# Designing a nanobody against a Sphingomonas DUF2147 domain-containing protein

Target sequence: MRVWSGIVAALGMAVALPASAFAPGVSPAGLWLSPHSNVAVRTAPCGARLCGWVVWASPAARADAKDGGVERLLGTELLENYAADGSGAWTGTVFVPDMGRRFASRIDLPNADTLRIRGCLWGGMLCRSQNWSRIAQVPHG

Starting nanobody, numbered sequentially like the target: QVQLQESGGGLVQAGGSLRLSCAVSGITSRFTIYYWYRQAPGKQRELVAIITSEDDTAYADSAKGRFTISRDNTKNTVYLQMDNLKPEDTAVYYCNADRRSRHYWGQGTQVTVSS

Backbone model:
């Protein structure tokens, strides 16, 4: 019998919610430019998850992607199936085209205009982060 | 054809040092991750050290402070410097190249540390 669930939920929800539980969210959706200004990614919902696709890349970045086995960098999904993890961050998979390799990944927003992408190897023993900058428009060639 | 060849193993007294080399051919070091593994008799193969294409490194707890992974891109060679060796370090040591999520293995080199 599931009668107990309704009683606890009603009491807790009515009394215990502080204003800070509803802090304004900074959306991870948008347009983001890589730290070296050579790749731009659009992030958006993909079902209940967050995904990101290449919408622009420099000629050098496209050449590096080909070295990793990615012939067509534009439209390539870099940020795969990120789910909110309950800590203000999102956990998923990042694809690194020049290496041709996927990494377990976590993203967060240190501020409204920065998307921090963390990729890890060896079960978290070796991690690197990149800070991507929010942009208003896709860059020109 | 990708080939990895380890060398520099041998017999050494406890407290001694060895430098292992892994000569790599058939792939470039750019965008390649290199690992050193070891396998002692009757034990599972274990990861010892990692070096990324940006020269970031990490070590297993058993190796920290005693072992150093490095590489020389001009010689296409990866190194493992092993200092203050202990009998527990006795194993076959393997280098591994991780390129495009494919792993290439060398044949291994024996390291034996006597007490």
């Amino acid at each position: 019998m599931r009668v107990w669930s309704g009683i606890v939920a009603a009491l807790g929800m009515a009394v215990a919610l502080p204003a800070s539980a509803f802090a304004p969210g900074v959306s991870p959706a948008g347009l983001w430019l890589s730290p070296h200004s050579n790749v731009a990614v659009r992030t958006a919902p993909c079902g209940a998850r967050l995904c990101g696709w290449v919408v622009w890349a420099s000629p050098a970045a496209r050449a590096d992607a080909k070295d990793g086995g990615v012939e067509r960098l534009l439209g390539t999904e870099l940020l795969e199936n990120y789910a909110a993890d309950g800590s203000g961050a999102w956990t998923g998979t990042v694809f690194v085209p020049d290496m041709g390799r996927r990494f377990a990944s976590r993203i967060d927003l240190p501020n409204a205009d920065t998307l921090r992408i963390r990729g890890c190897l060896w079960g978290g023993m070796l991690c690197r982060s990149q800070n991507w900058s929010r942009i208003a428009q896709v860059p020109h060639g | 054809q990708v080939q990895l060849q380890e060398s520099g193993g041998g017999l050494v007294q406890a407290g001694g040092s060895l430098r292992l080399s892994c000569a790599v051919s058939g792939i470039t070091s750019r965008f390649t991750i290199y690992y050193w593994y070891r396998q002692a008799p009757g034990k599972q193969r274990e990861l010892v050290a990692i070096i990324t294409s940006e020269d970031d490194t990490a070590y297993a707890d058993s190796a920290k402070g005693r072992f150093t992974i490095s590489r020389d891109n001009t010689k296409n060679t990866v190194y493992l410097q092993m200092d203050n060796l202990k009998p527990e370090d006795t194993a076959v040591y393997y280098c591994n190249a991780d390129r495009r999520s494919r792993h290439y293995w060398g044949q291994g080199t024996q390291v034996t540390v006597s007490s």

All structures and binding effects described here are predicted by computation, and none is an experimental result.

## The three CDR loops

The first candidate carries F31E in CDR1 and is strongly disfavored by the calculation relative to the starting nanobody, our initial template. Binder F31 rests against target D64, D67, D98 and M99, whereas the glutamate variant cannot be placed reliably. Losing the ring and adding negative charge among aspartates are both plausible causes.

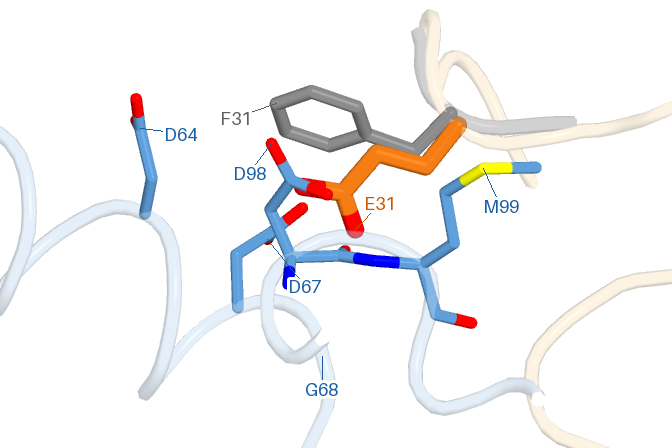
F31E laid onto the template's pose near target D64, D67, D98 and M99, with the old side chain gray, the new one orange and target residues blue. The close-ups each come from a single predicted structure, whose polar contacts are dashed; the description keeps to bonds found in a majority of the models.

With I50F, D56P and Y59S in CDR2, predicted binding is much weaker. In the template, I50 contacts target W122 and L126, D56 touches L126 and forms a salt bridge with R128, and Y59 only grazes W122 and M125. Proline cannot make that bridge, but the candidate's pose is uncertain and the substitutions cannot be judged separately.

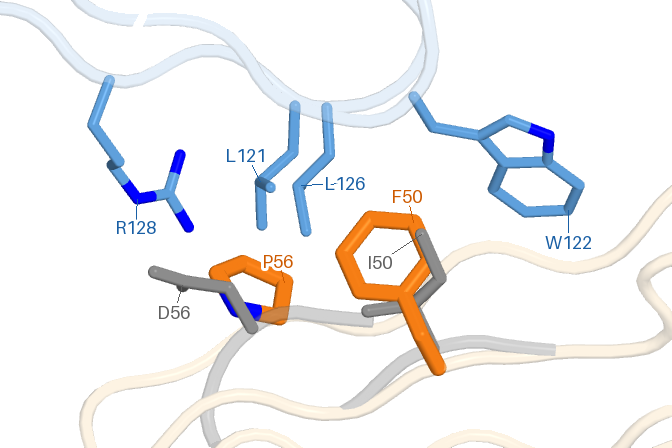
I50F and D56P laid onto the template's pose near target L121, W122, L126 and R128.

R100H in CDR3 is predicted to diminish binding. Binder R100 hydrogen-bonds to the backbone of target D67, lies against G68 and pairs its own backbone with that of M99. No dependable pose emerges for histidine, which may be too short to do the same job.

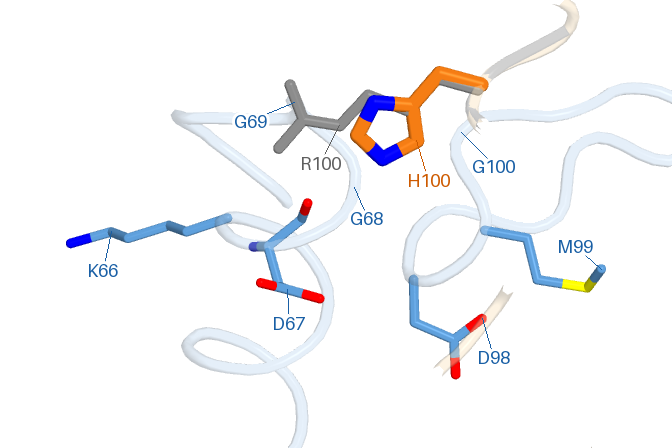
R100H laid onto the template's pose near target K66 to G69 and M99.

The T32I candidate, altered in CDR1, is expected to be a weaker binder. Neither residue touches the target consistently, yet the backbone hydrogen bond between binder R100 and target M99 disappears. The effect is presumably indirect, perhaps through loop shape.

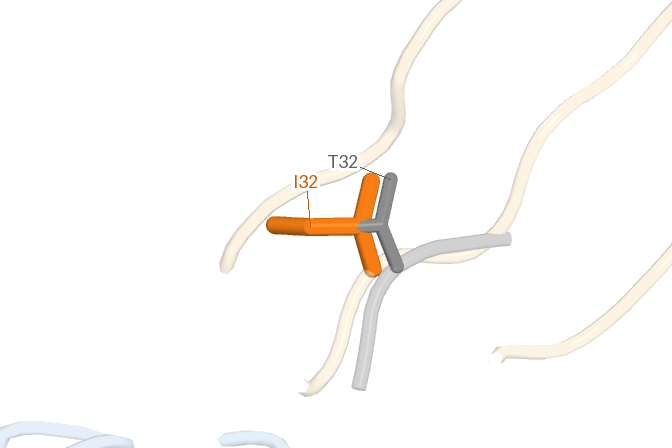
T32I, with no target residue close enough to be drawn.

Combining A58W and Y59P in CDR2 with R99Y in CDR3 makes predicted binding far weaker. The template's small A58 sits against target W122 and L126, next to the peripheral Y59, while R99 binds target D67 through a salt bridge and a hydrogen bond to its backbone. Tryptophan might crowd the hydrophobic patch and proline might distort the loop, but there is no trustworthy pose to confirm either.

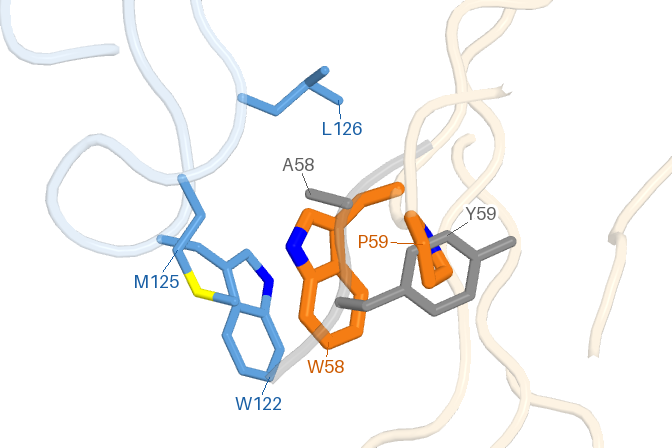
A58W and Y59P near target W122, M125 and L126.

A58F, R99Y and R100W together are also strongly disfavored by the calculation. Aromatic rings replace the alanine beside target W122 and L126 and both arginines that reach target D67. The pose is again unresolved, so no single cause can be assigned, and the starting nanobody remains the template.

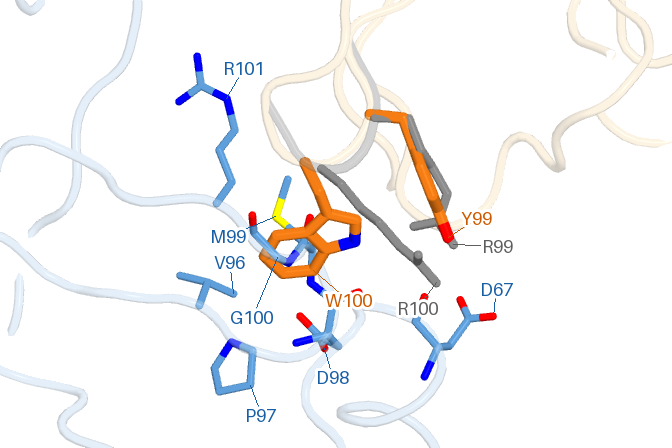
R99Y and R100W laid onto the template's pose near target D67 and V96 to R101.

## Around target M99 and R101

D98E in CDR3 is predicted to boost binding and becomes the template. Like aspartate, glutamate lies against target R101 and forms a salt bridge with it. Binder S101 gains a hydrogen bond to the backbone of target G100, while binder I33 loses contact with L121. The extra methylene may preserve the charge pair while letting CDR3 settle more comfortably.

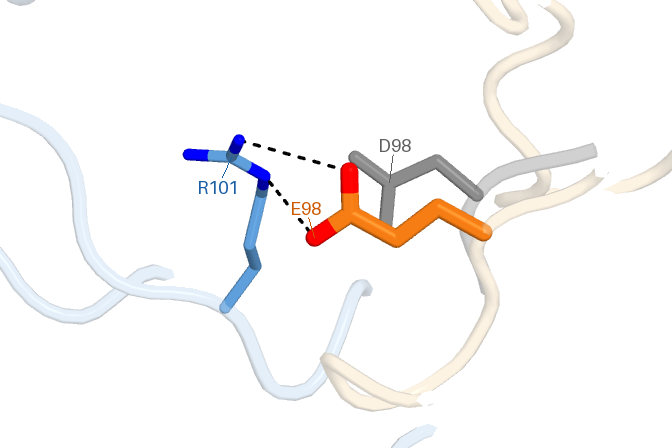
D98E beside target R101.

S53P in CDR2 is favored by the calculation and is carried forward with D98E. Serine has no consistent partner, but proline rests against target M99, and binder S29 gains a hydrogen bond to target D67. The nonpolar ring suits methionine and may also stiffen the loop.

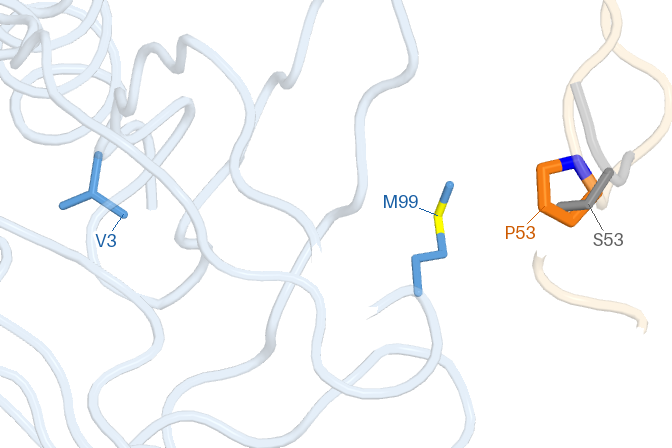
S53P near target V3 and M99.

For S29N, F31R and T32P in CDR1, predicted binding is much weaker. N29 only brushes target D67, to which serine was hydrogen-bonded. R31 trades the ring's broad contact for a salt bridge with target D98, and position 32 still has no steady partner. Binder I33 gains contact with target R101, but binder R99 loses its bridge to D67. A complementary charge apparently does not offset the combined changes.

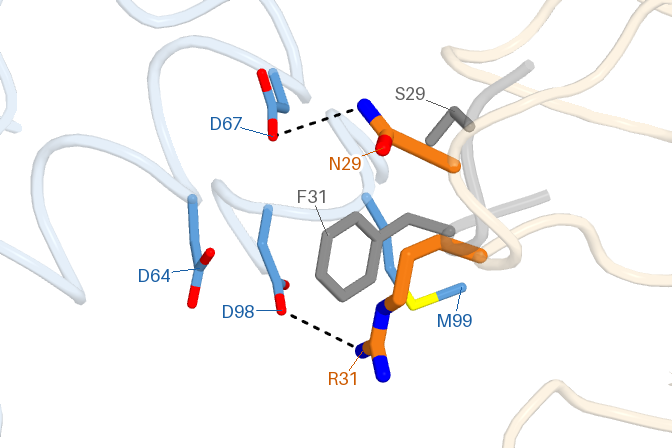
F31R and S29N near target D64, D67, D98 and M99.

## CDR2 and the surface from target L121 to R128

E54G leaves predicted binding about the same, so the template stays. Glycine gives up glutamate's contact with target R128. Elsewhere, binder R99 gains hydrogen bonds to the backbone of target D98 and M99, while S29 and F31 lose contacts with target D67, among other shifts. Either E54 contributes little or these changes compensate.

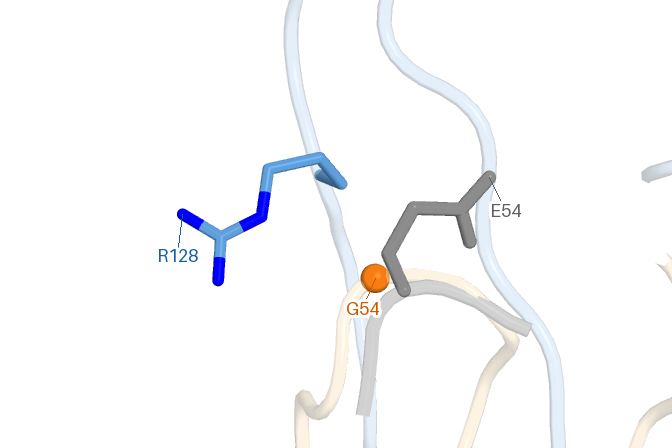
E54G near target R128.

T57I is likewise neutral in the calculation and is not kept. Both side chains merely skim target L126, so the more hydrophobic one probably has little to bury. Binder R99 gains a hydrogen bond to the backbone of target D98, while those from S29 to target D67 and from R100 to target K66 are lost.

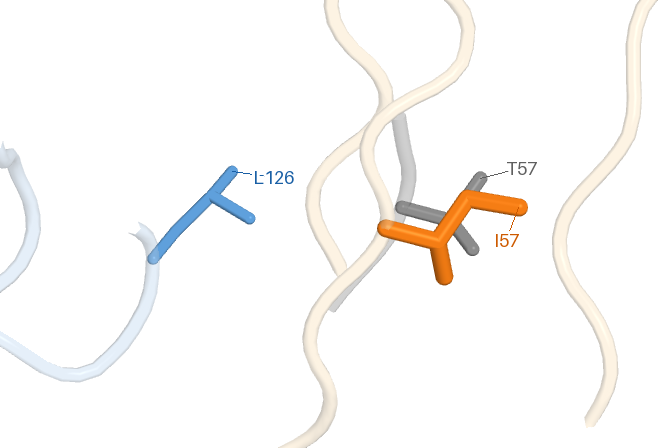
T57I near target L126.

T32I, E54D and R99W together make no appreciable difference to predicted binding, and the template is unchanged. I32 has no steady contact, and the shorter D54 leaves target R128 to graze R2, W4 and S5. W99 still hydrogen-bonds to the backbone of target D67 but cannot form a salt bridge. Binder I33 regains target L121 as S29 loses its bond to D67. In this combination, the charge at binder position 99 seems dispensable.

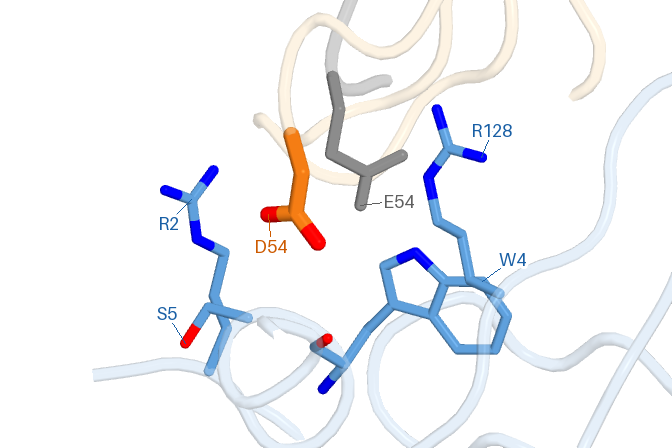
E54D near target R2, W4, S5 and R128.

The D56W candidate is expected to be a weaker binder. Tryptophan lies against target R128 but forfeits aspartate's salt bridge and its contact with L126. The hydrogen bonds from binder S29 to target D67 and from R100 to target K66 also vanish, although I33 reaches target L121. An acid seems a better partner for this arginine than a large ring.

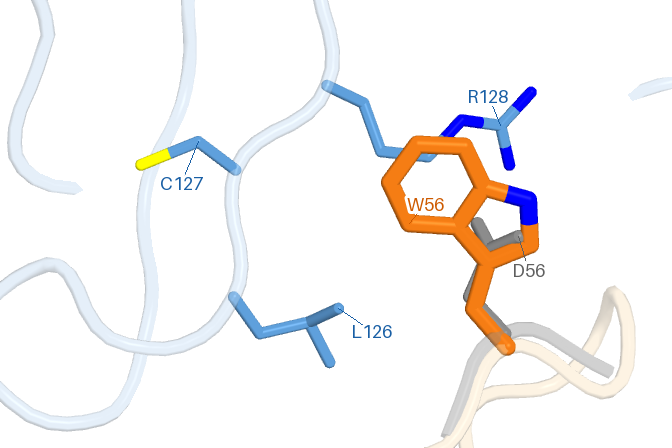
D56W near target L126, C127 and R128.

With T32I, I50V and R99H, predicted binding is stronger, and this candidate becomes the template. Binder I50 by now contacts only target W122, whereas the smaller valine meets both L121 and W122, perhaps by allowing a closer approach. I32 still has no regular partner. H99 gives up arginine's bonds to target D67 and only brushes D67 and M99. The credit belongs to the combination, especially as T32I alone was disfavored in an earlier template.

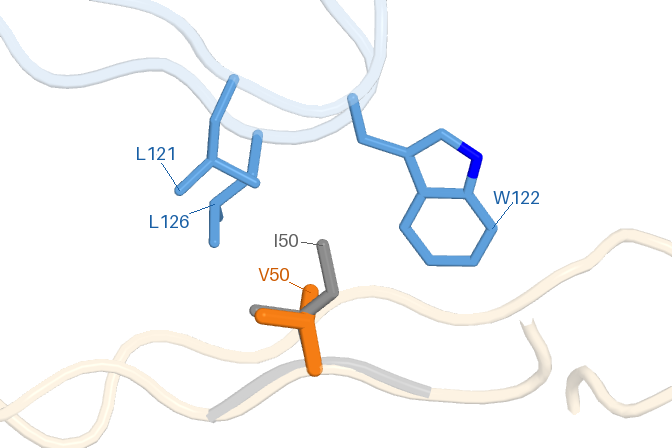
I50V near target L121, W122 and L126, with the old binder laid onto the new pose.

## CDR3 and CDR1 along the target backbone

R100H, now made in this template, is predicted to diminish binding sharply. Here binder R100 hydrogen-bonds to the backbone of target K66 and D67 and lies along G68 and G69. Histidine keeps the backbone pairing with target M99, but otherwise bonds to the G68 backbone and rests on G100. Both histidine candidates suggest that arginine's reach and hydrogen-bonding guanidinium group matter at this site.

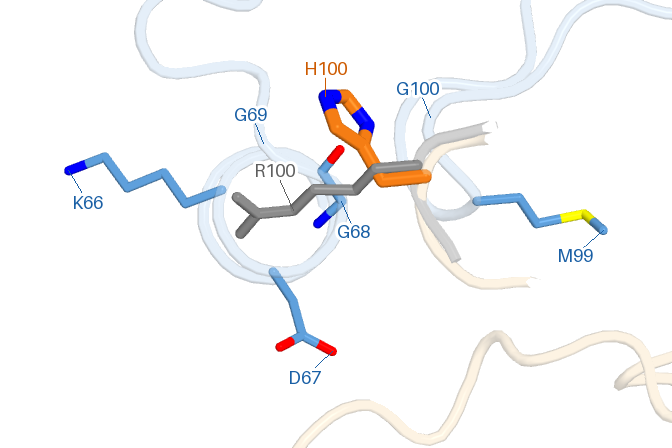
R100H near target K66 to G69, M99 and G100.

E98Y is strongly disfavored by the calculation. Tyrosine still contacts target R101, but the salt bridge is gone. The losses spread as binder I33 leaves target F103, V50 leaves L121, and R100 loses its backbone pairing with M99. Since both acids make the bridge, the charge pair probably helps position the whole binder.

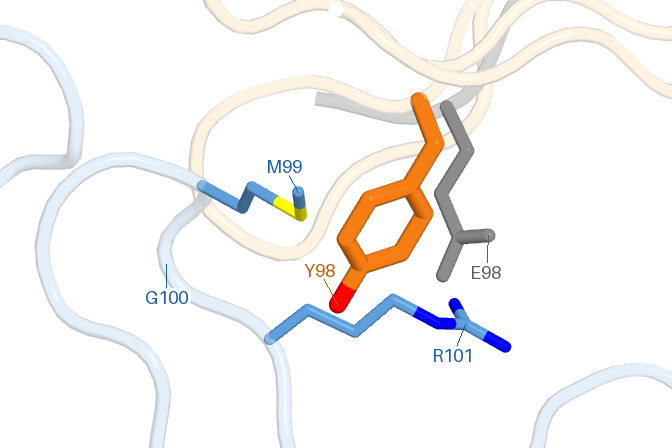
E98Y near target M99, G100 and R101.

The candidate with S29E, F31Y and Y59E is expected to be a weaker binder. E29 loses serine's hydrogen bond to target D67 and may repel that acid. Y31 keeps the ring's contacts with target D67, D98 and M99, reaches R2 and hydrogen-bonds to D64. E59, like tyrosine, hardly meets W122 and M125. Binder S101 also loses its bond to target G100, and the effect of F31Y alone remains unknown.

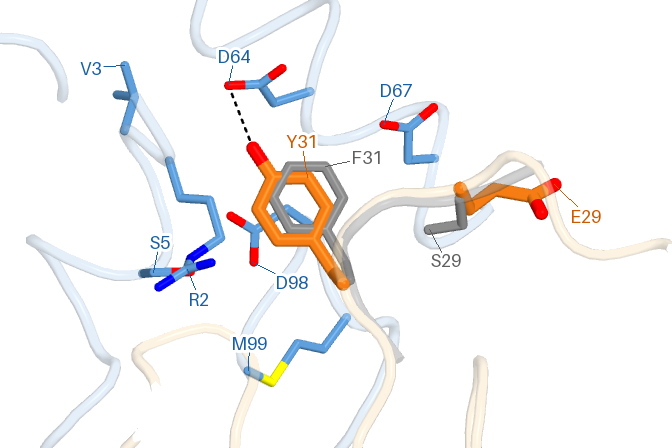
F31Y and S29E near target R2, D64, D67, D98 and M99.

R30W, I33P and R100S make predicted binding far weaker. They replace the binder residues that form a salt bridge with target D64, cover M99 and F103, and grip the stretch from K66 to G69, respectively. No reliable pose is found, so the loss cannot be apportioned.

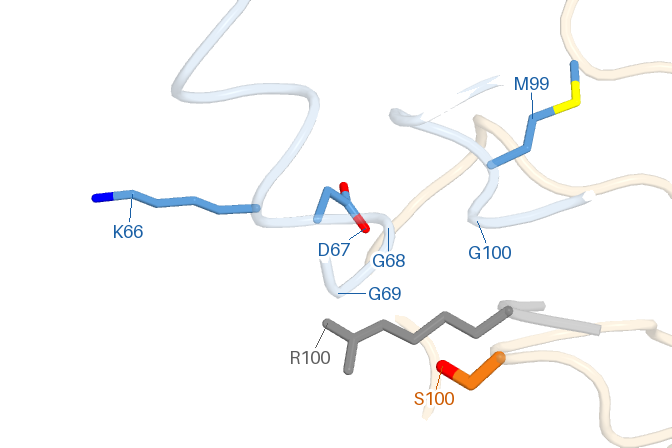
R100S laid onto the template's pose near target K66 to G69, M99 and G100.

## What the target wants from a binder

The best design carries T32I, I50V, S53P, D98E and R99H. Its interface is modelled with confidence, and its predicted binding is much stronger than that of the starting nanobody.

Final sequence: QVQLQESGGGLVQAGGSLRLSCAVSGITSRFIIYYWYRQAPGKQRELVAVITPEDDTAYADSAKGRFTISRDNTKNTVYLQMDNLKPEDTAVYYCNAEHRSRHYWGQGTQVTVSS

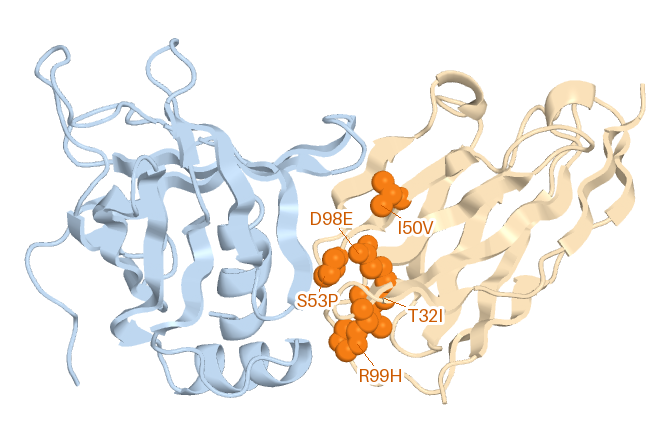
The final complex, with the target pale blue, the binder pale orange and side chains that differ from the start as orange spheres.

The predictions favor acids facing the target's arginines, with binder E98 at R101 and binder D56 at R128. They also favor arginine at binder position 100, reaching along the target backbone from K66 to G69. Binder R30 pairs with target D64, and S29 and S101 add hydrogen bonds to target D67 and G100, though none of these is varied alone.

Nonpolar contacts complete the modelled interface. Binder F31, I33 and P53 gather around target M99, while L47, V50, A58 and A60 meet W122 and its neighbors. Compact side chains appear preferable at binder positions 50 and 58, although the bulky replacements occur only in combinations. Positions 54, 57 and 99 tolerate some change.

The calculations argue against replacing the acids at binder positions 56 and 98 with aromatic rings, exchanging R100 for histidine, or putting glutamate in place of F31 among the target's aspartates.